Nanobody design against a Rhizobiaceae DUF982 domain-containing protein

Target sequence: MKAAEWSKVVWLEIGDGNPTRIRVSNSRQAAECLLERWSRKNNRAYKHAVMGCSRALKGLISDEIARIFLVEAAKQANYSFTVTKNENSVSKLEAEIAAITDQLLAAERAQISAH

Starting nanobody, numbered sequentially along the chain: QVQLQESGGGLVQPGGSLRLSCAASGSVSSDNIMGWYRQTPGNQRELVATIFSGGITEYADSLKGRFTISRENAENTVYLQMNSLKPEDTAIYYCKYLELGPDFYDDEYWGQGTQVTVSS

The predicted pose of the binder on its target:
């Protein structure tokens, strides 16, 4: 199950002494980063980010809220980060157009098969 | 177990204002998200606004600027201030409580809904 892309990308620098830059663009990637790369886990911001990503992956809250939780956790961990526009995200209108287009193509295929 | 008590709905003319309230009681934790969804007949519930107990908010894009969510954590109460109301805001407004505790419970709780009618 693929997580929905965030409207923005969070670029994190994690690692004492030799930090690596990590690109996070969805709630699944955020959860993986929090579990596998985070060094400072004994604080409320970290716990909120983990729980927020979990709820977002279940569809119970917006994925954009999960991104905000991740940013707050990065601030508490004193990691450097930047936030940029996600060129891979699909706008609500574009997603609606794509869904309508898929419906029209499916109806056309059904008509062809009936012949 | 969480109980939600909603108030503040009713009939209002276009351009008017209403303030909805929702108080959570029972087994309320310090880490939760509360908010409002609305529903018209034949449609799915849609997000209006939510607020995390720590203050992070989210609004439906079309409602930003007209509606403001706030909360009073000491009373576990959230408020939705609805300004410049339009007939298309007519709906049943449902309070939602979402538990953010560490276990695997889906602790969604829904209010019974409050009718808001915007009519000239």
């Amino acid at each position: 199950m693929k997580a929905a892309e965030w409207s923005k990308v969070v670029w994190l620098e994690i690692g004492d002494g030799n930090p690596t830059r990590i690109r996070v663009s969805n709630s699944r990637q955020a959860a993986e980063c929090l579990l596998e790369r985070w060094s400072r886990k004994n604080n409320r911001a970290y716990k909120h980010a983990v729980m927020g990503c979990s709820r977002a992956l279940k569809g119970l809250i917006s994925d954009e809220i999960a991104r905000i939780f991740l940013v707050e956790a990065a601030k508490q961990a004193n990691y450097s980060f930047t936030v940029t526009k996600n060129e891979n995200s699909v706008s609500k209108l574009e997603a609606e157009i794509a869904a309508i287009t898929d419906q029209l193509l499916a109806a056309e295929r059904a008509q062809i098969s009936a012949h | 177990q969480v109980q939600l008590q909603e108030s503040g709905g009713g009939l209002v003319q276009p351009g008017g204002s209403l303030r909805l309230s929702c108080a959570a009681s029972g087994s309320v934790s310090s880490d939760n998200i509360m908010g409002w969804y609305r529903q018209t007949p034949g449609n799915q519930r849609e997000l209006v606004a939510t607020i995390f107990s720590g203050g992070i908010t989210e609004y439906a894009d079309s409602l930003k600027g007209r509606f403001t969510i706030s909360r009073e954590n000491a009373e576990n109460t959230v408020y939705l201030q609805m300004n410049s109301l339009k007939p298309e805001d007519t709906a049943i407004y449902y309070c939602k409580y979402l538990e953010l505790g560490p276990d695997f419970y889906d602790d969604e709780y829904w209010g019974q809904g409050t009718q808001v009618t915007v009519s000239s």

All structures and binding changes described here come from computation, and none has been measured.

The first mutant is V28I/D106E. V28 in CDR1 has no steady target contact, and D106 in CDR3 only grazes target L60. The pair is predicted to diminish binding greatly and yields no reliable pose. Such sparse contacts do not explain the loss.

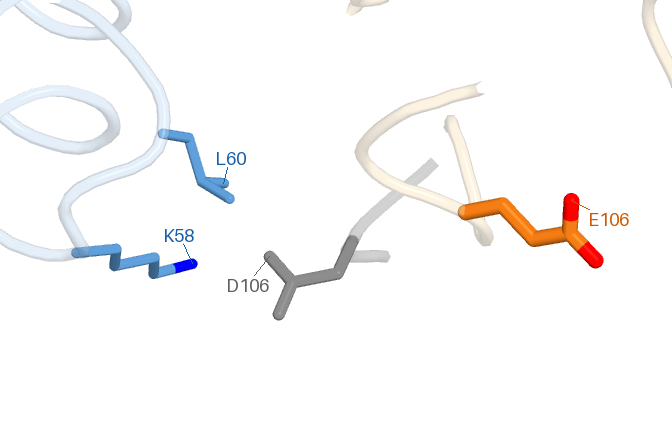
D106E with target K58 and L60, showing the old side chain in gray, the new one in orange and target residues in blue. Dashes in these pictures mark polar contacts in a single prediction; a bond that most other predictions lack is treated as absent in the text.

In E58D/F104D, the CDR2 residue E58 starts out hydrogen-bonded to target S62 and packed against I65, while F104 in CDR3 has no lasting contact. This mutant comes out far behind in the prediction, with no trustworthy pose. Either the shorter acid or the replacement of a ring by a charge could be responsible.

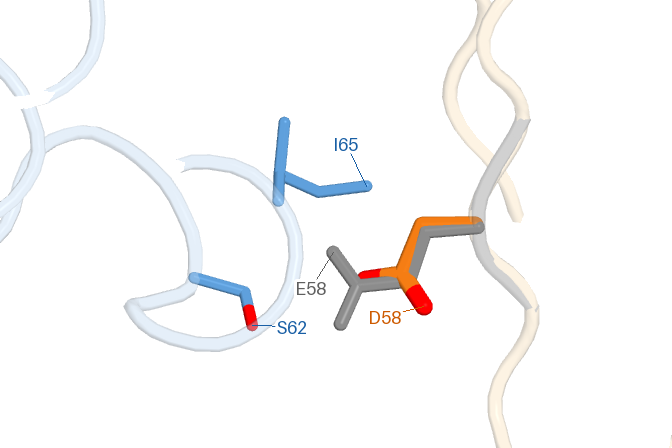
E58D with target S62 and I65.

K96L/D106E changes two CDR3 residues: K96, which hydrogen-bonds to the backbone of target L60, and D106, which brushes the same leucine. It is computed to be strongly unfavorable, and its placement is uncertain. Leucine cannot make the lysine's hydrogen bond, but D106E has now appeared in two heavy losses and is also suspect.

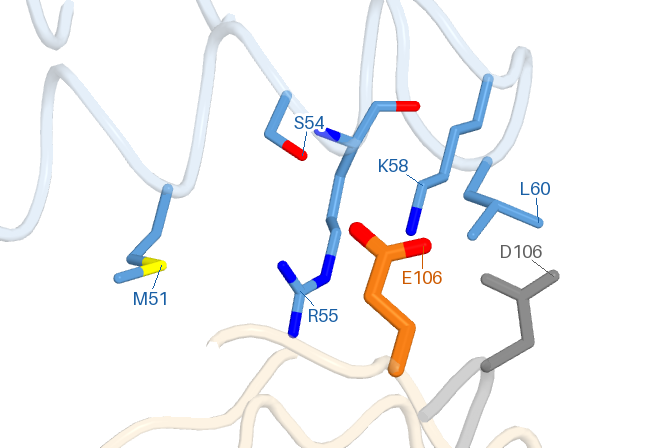
D106E with target M51, S54, R55, K58 and L60.

F52T/Y105F replaces F52 in CDR2, which rests against target H48 and F69, and Y105 in CDR3, which has no steady contact. The mutant is predicted to bind much worse and finds no convincing pose. Threonine is probably too small to cover the two target rings, although the swaps are not tested apart.

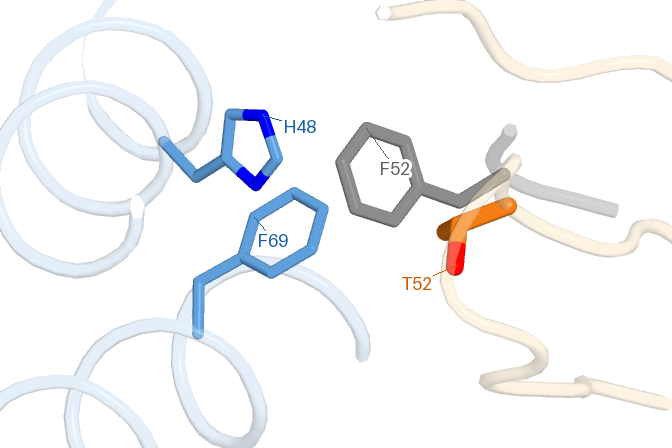
F52T with target H48 and F69.

L98K/L100F alters two CDR3 leucines. Both lie against target R55, and L98 also touches target L60. The change is predicted to be highly deleterious, leaving no dependable pose. Lysine would put a positive charge beside the arginine, and a rigid ring at 100 may fit poorly.

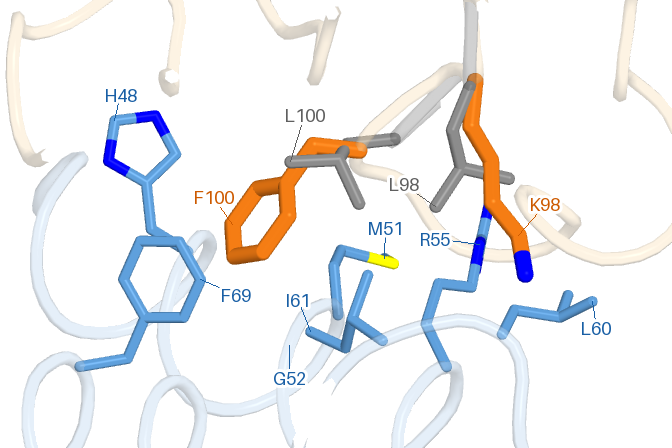
L98K and L100F with target H48, M51, R55, L60 and F69.

I56V/F104S trims I56, a CDR2 residue packed against target I68 and F69, along with the non-contacting F104. It comes out behind in the prediction. The pose shifts: V56 keeps both partners, S104 skims target R55, and D106 gains a salt bridge to R55 and packing against it and target L60. These gains do not account for the result, which may reflect the loss of hydrophobic bulk.

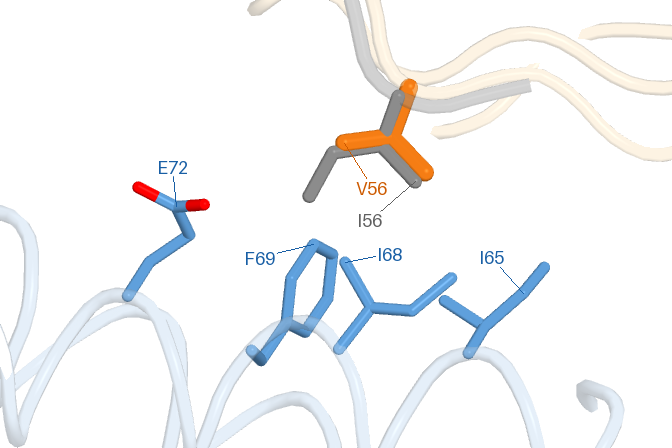
I56V with target I65, I68, F69 and E72.

E58D/L100M shortens the acid that meets target S62 and I65, and replaces the leucine lying against target R55. It is predicted to boost binding and becomes the working design. In a shifted pose, D58 keeps the glutamate's contacts, while M100 reaches target M51 and F69 as well as R55. I56 picks up target I65, though I33 loses target I61 and G101 loses its backbone hydrogen bond to target R55. Flexible methionine plausibly fills this hydrophobic patch better than leucine. Since E58D is tolerated here, F104D becomes the likelier cause of the earlier E58D/F104D loss.

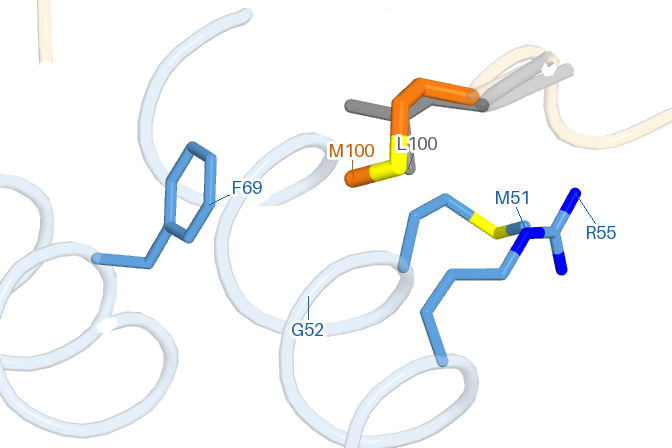
L100M with target M51, G52, R55 and F69.

Next is D31E/D106N. D31 in CDR1 forms a salt bridge with target R44 and both hydrogen-bonds to and packs against target H48; D106 lightly touches target L60. The pair is computed to be unfavorable. E31 retains the aspartate's contacts, and N106 has no steady partner. D107 gains salt bridges to target R55 and K58, and G101 recovers its hydrogen bond, so the contacts offer no clear explanation.

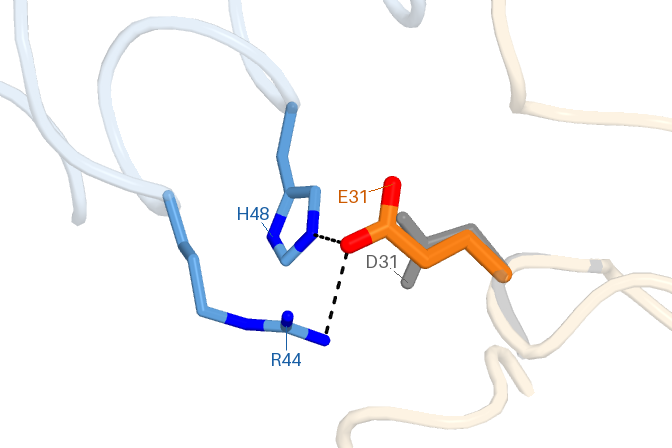
D31E with target R44 and H48.

K96I/F104L/Y105R removes the hydrogen bond from K96 to the target L60 backbone and changes two aromatics that now only brush target R55. The triple swap is predicted to be beneficial and is carried forward as the working design. L104 packs against target K47 and M51, whereas I96 just grazes target L60 and R105 grazes target M51 and R55. Framework Y37 gains hydrogen bonds to the backbone of target G59 and L60, and D58 adds one to the backbone of target S62, while M100 leaves target R55. The new leucine packing may help, and Y37 may make up for the lysine, but no single swap can be credited.

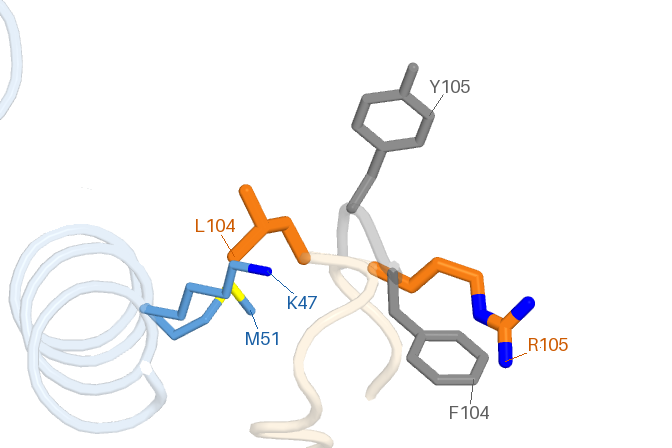
F104L and Y105R with target K47 and M51.

E99S/E108N neutralizes two CDR3 acids. E99 hydrogen-bonds to target R55 through its own backbone, and E108 has only a glancing contact with target L60. Predicted binding is greatly diminished, and no reliable pose emerges. Serine could make the same backbone bond, so the cause may be the loss of negative charge near a basic surface.

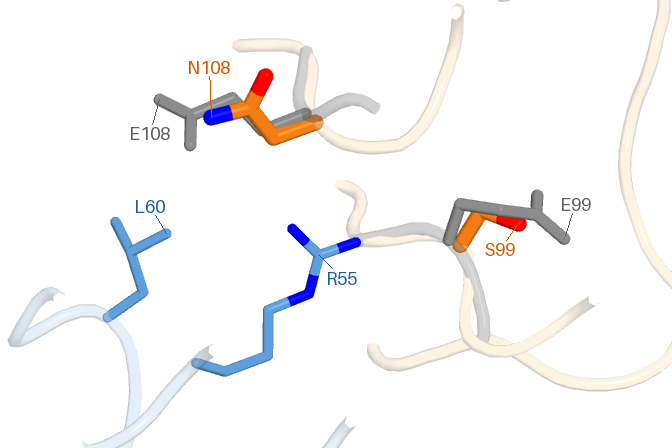
E108N and E99S with target R55 and L60.

F52W/L104W/D107E enlarges three residues: F52 against target H48 and F69, L104 against target K47 and M51, and D107, whose backbone hydrogen-bonds to target R55. This mutant is predicted to bind worse. All three positions keep their partners, and W104 adds target Y46 and V50, but I56 loses target I65 and F69. The larger ring at 52 may be displacing its CDR2 neighbor.

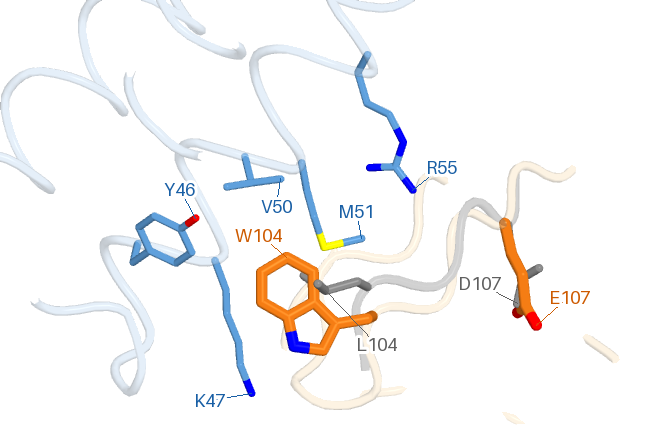
L104W and D107E with target Y46, K47, V50, M51 and R55.

F52L/E99G/L104I revisits the ring against target H48 and F69, the backbone link to target R55, and the leucine against target K47 and M51. The combination is computed to be unfavorable. G99 keeps the backbone bond and I104 adds target V50, but L52 trades target H48 for I65. D31 loses its hydrogen bond to target H48, and I56 again loses target I65 and F69. With both larger and smaller replacements accompanying that loss, F52 seems to help seat the residues around it.

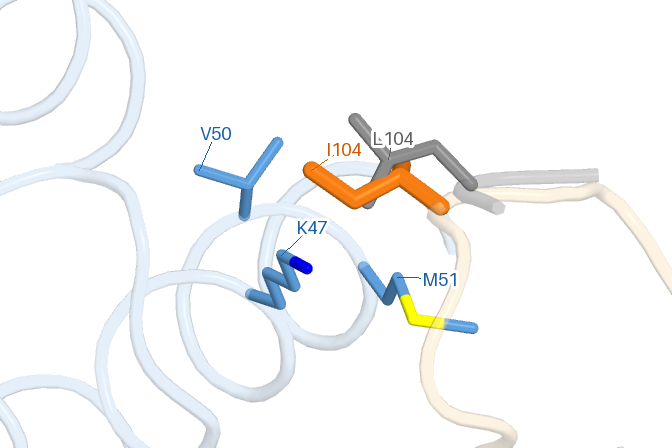
L104I with target K47, V50 and M51.

L98W/D106W/D107W puts three tryptophans into CDR3. In the working design, L98 packs against target R55 and L60, D106 forms salt bridges with target R55 and K58, and the D107 backbone bonds to target R55. The mutant falls far behind in the prediction and has no credible pose. Tryptophan cannot replace the salt bridges, and so much bulk probably crowds the loop.

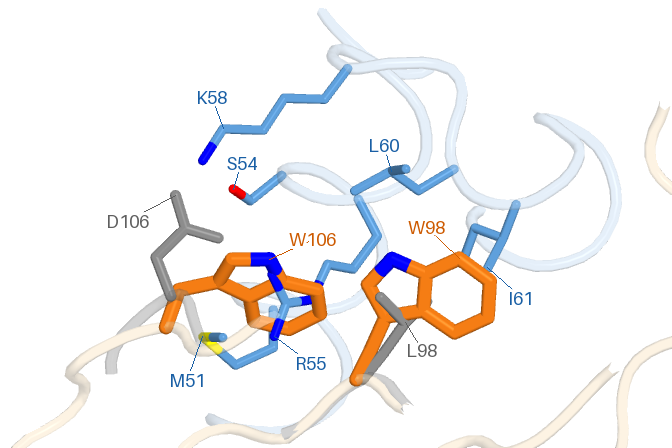
D106W and L98W with target M51, S54, R55, K58, L60 and I61.

In M100L/P102S/L104D, the outgoing M100 touches target H48, M51 and F69, P102 grazes target K47, and L104 packs against target K47 and M51. The swaps are predicted to be strongly deleterious. The pose moves, L100 keeps only target M51 and F69, and neither S102 nor D104 holds a contact. Also lost are the links from I56, D106 and D107 to target I65, K58 and R55, respectively. Aspartate at 104 again accompanies a large drop, suggesting that this position prefers a nonpolar side chain.

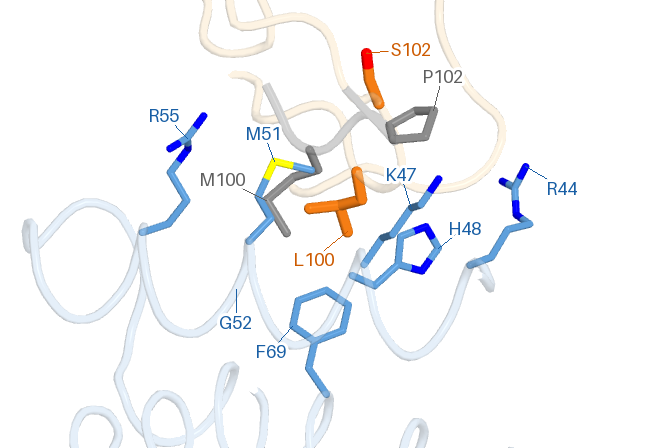
M100L and P102S with target K47, H48, M51, R55 and F69.

D58E/P102G/R105Y changes D58, which hydrogen-bonds to target S62 and packs against I65, plus P102 and R105, which lightly touch target K47 and target M51 and R55, respectively. It is predicted to diminish binding. E58 preserves the aspartate's contacts and adds packing against target S62, while G102 and Y105 have no steady partners. E108 gains a salt bridge to target K58, but L104 loses target K47. Glycine in place of proline may loosen the loop that positions L104.

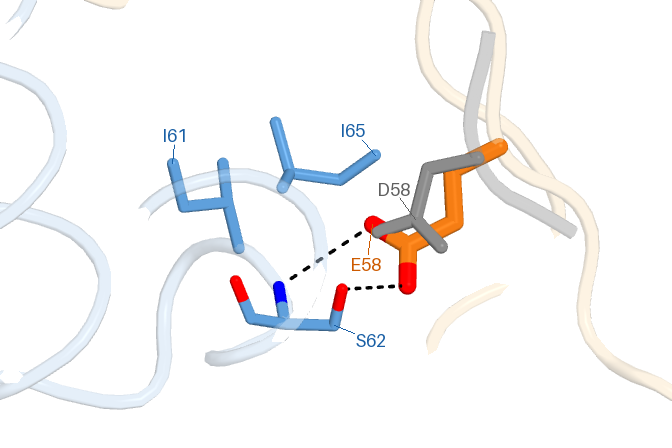
D58E with target I61, S62 and I65.

D31H/I56M replaces the acid that engages target R44 and H48 and the isoleucine packed against target I65, I68 and F69. The mutant is predicted to bind far worse, with no well-defined pose. Histidine gives up the salt bridge, a plausible cause, though methionine may also fit less snugly than branched isoleucine.

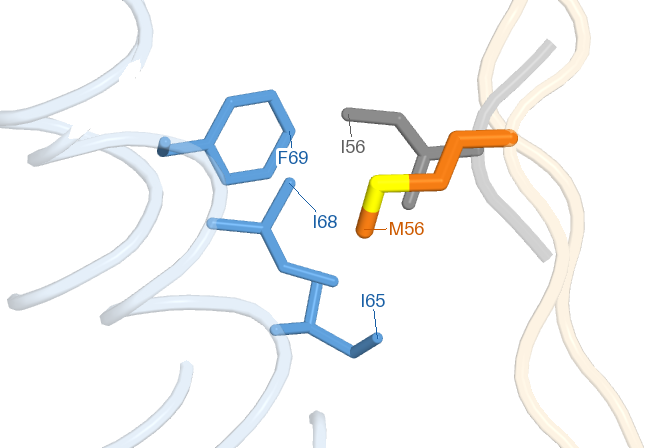
I56M with target I65, I68 and F69.

The best design overall is E58D/K96I/L100M/F104L/Y105R. It is predicted to bind far better than the starting nanobody, and its modelled interface is confident.

Final sequence: QVQLQESGGGLVQPGGSLRLSCAASGSVSSDNIMGWYRQTPGNQRELVATIFSGGITDYADSLKGRFTISRENAENTVYLQMNSLKPEDTAIYYCIYLEMGPDLRDDEYWGQGTQVTVSS

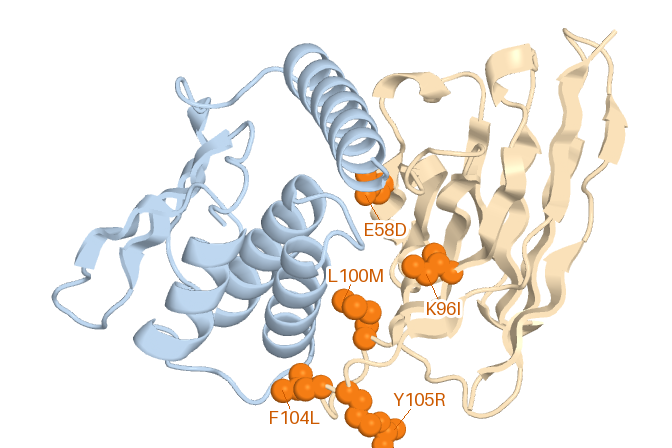
The final complex, with the target in pale blue, the nanobody in pale orange and side chains that differ from the start as orange spheres.

The predictions favor a binder that covers the target's hydrophobic helical surface with moderately sized nonpolar side chains. F52 sits against target H48 and F69, I56 against target I65, I68 and F69, and I33 against target I61 and F69. In CDR3, L98 meets target R55 and L60, flexible M100 meets target H48, M51 and F69, and L104 meets target K47 and M51.

Around that surface, the predictions favor short acids: D31 for target R44 and H48, D106 for target R55 and K58, and D58 for hydrogen bonds to target S62. The backbones of E99 and D107 hold target R55, and Y37 bonds to the backbone of target G59 and L60. They disfavor resizing F52, placing aspartate at 104, adding lysine at 98, stripping the CDR3 acids and loading that loop with tryptophan. Because every mutant combines swaps, each of these position-level preferences remains an inference.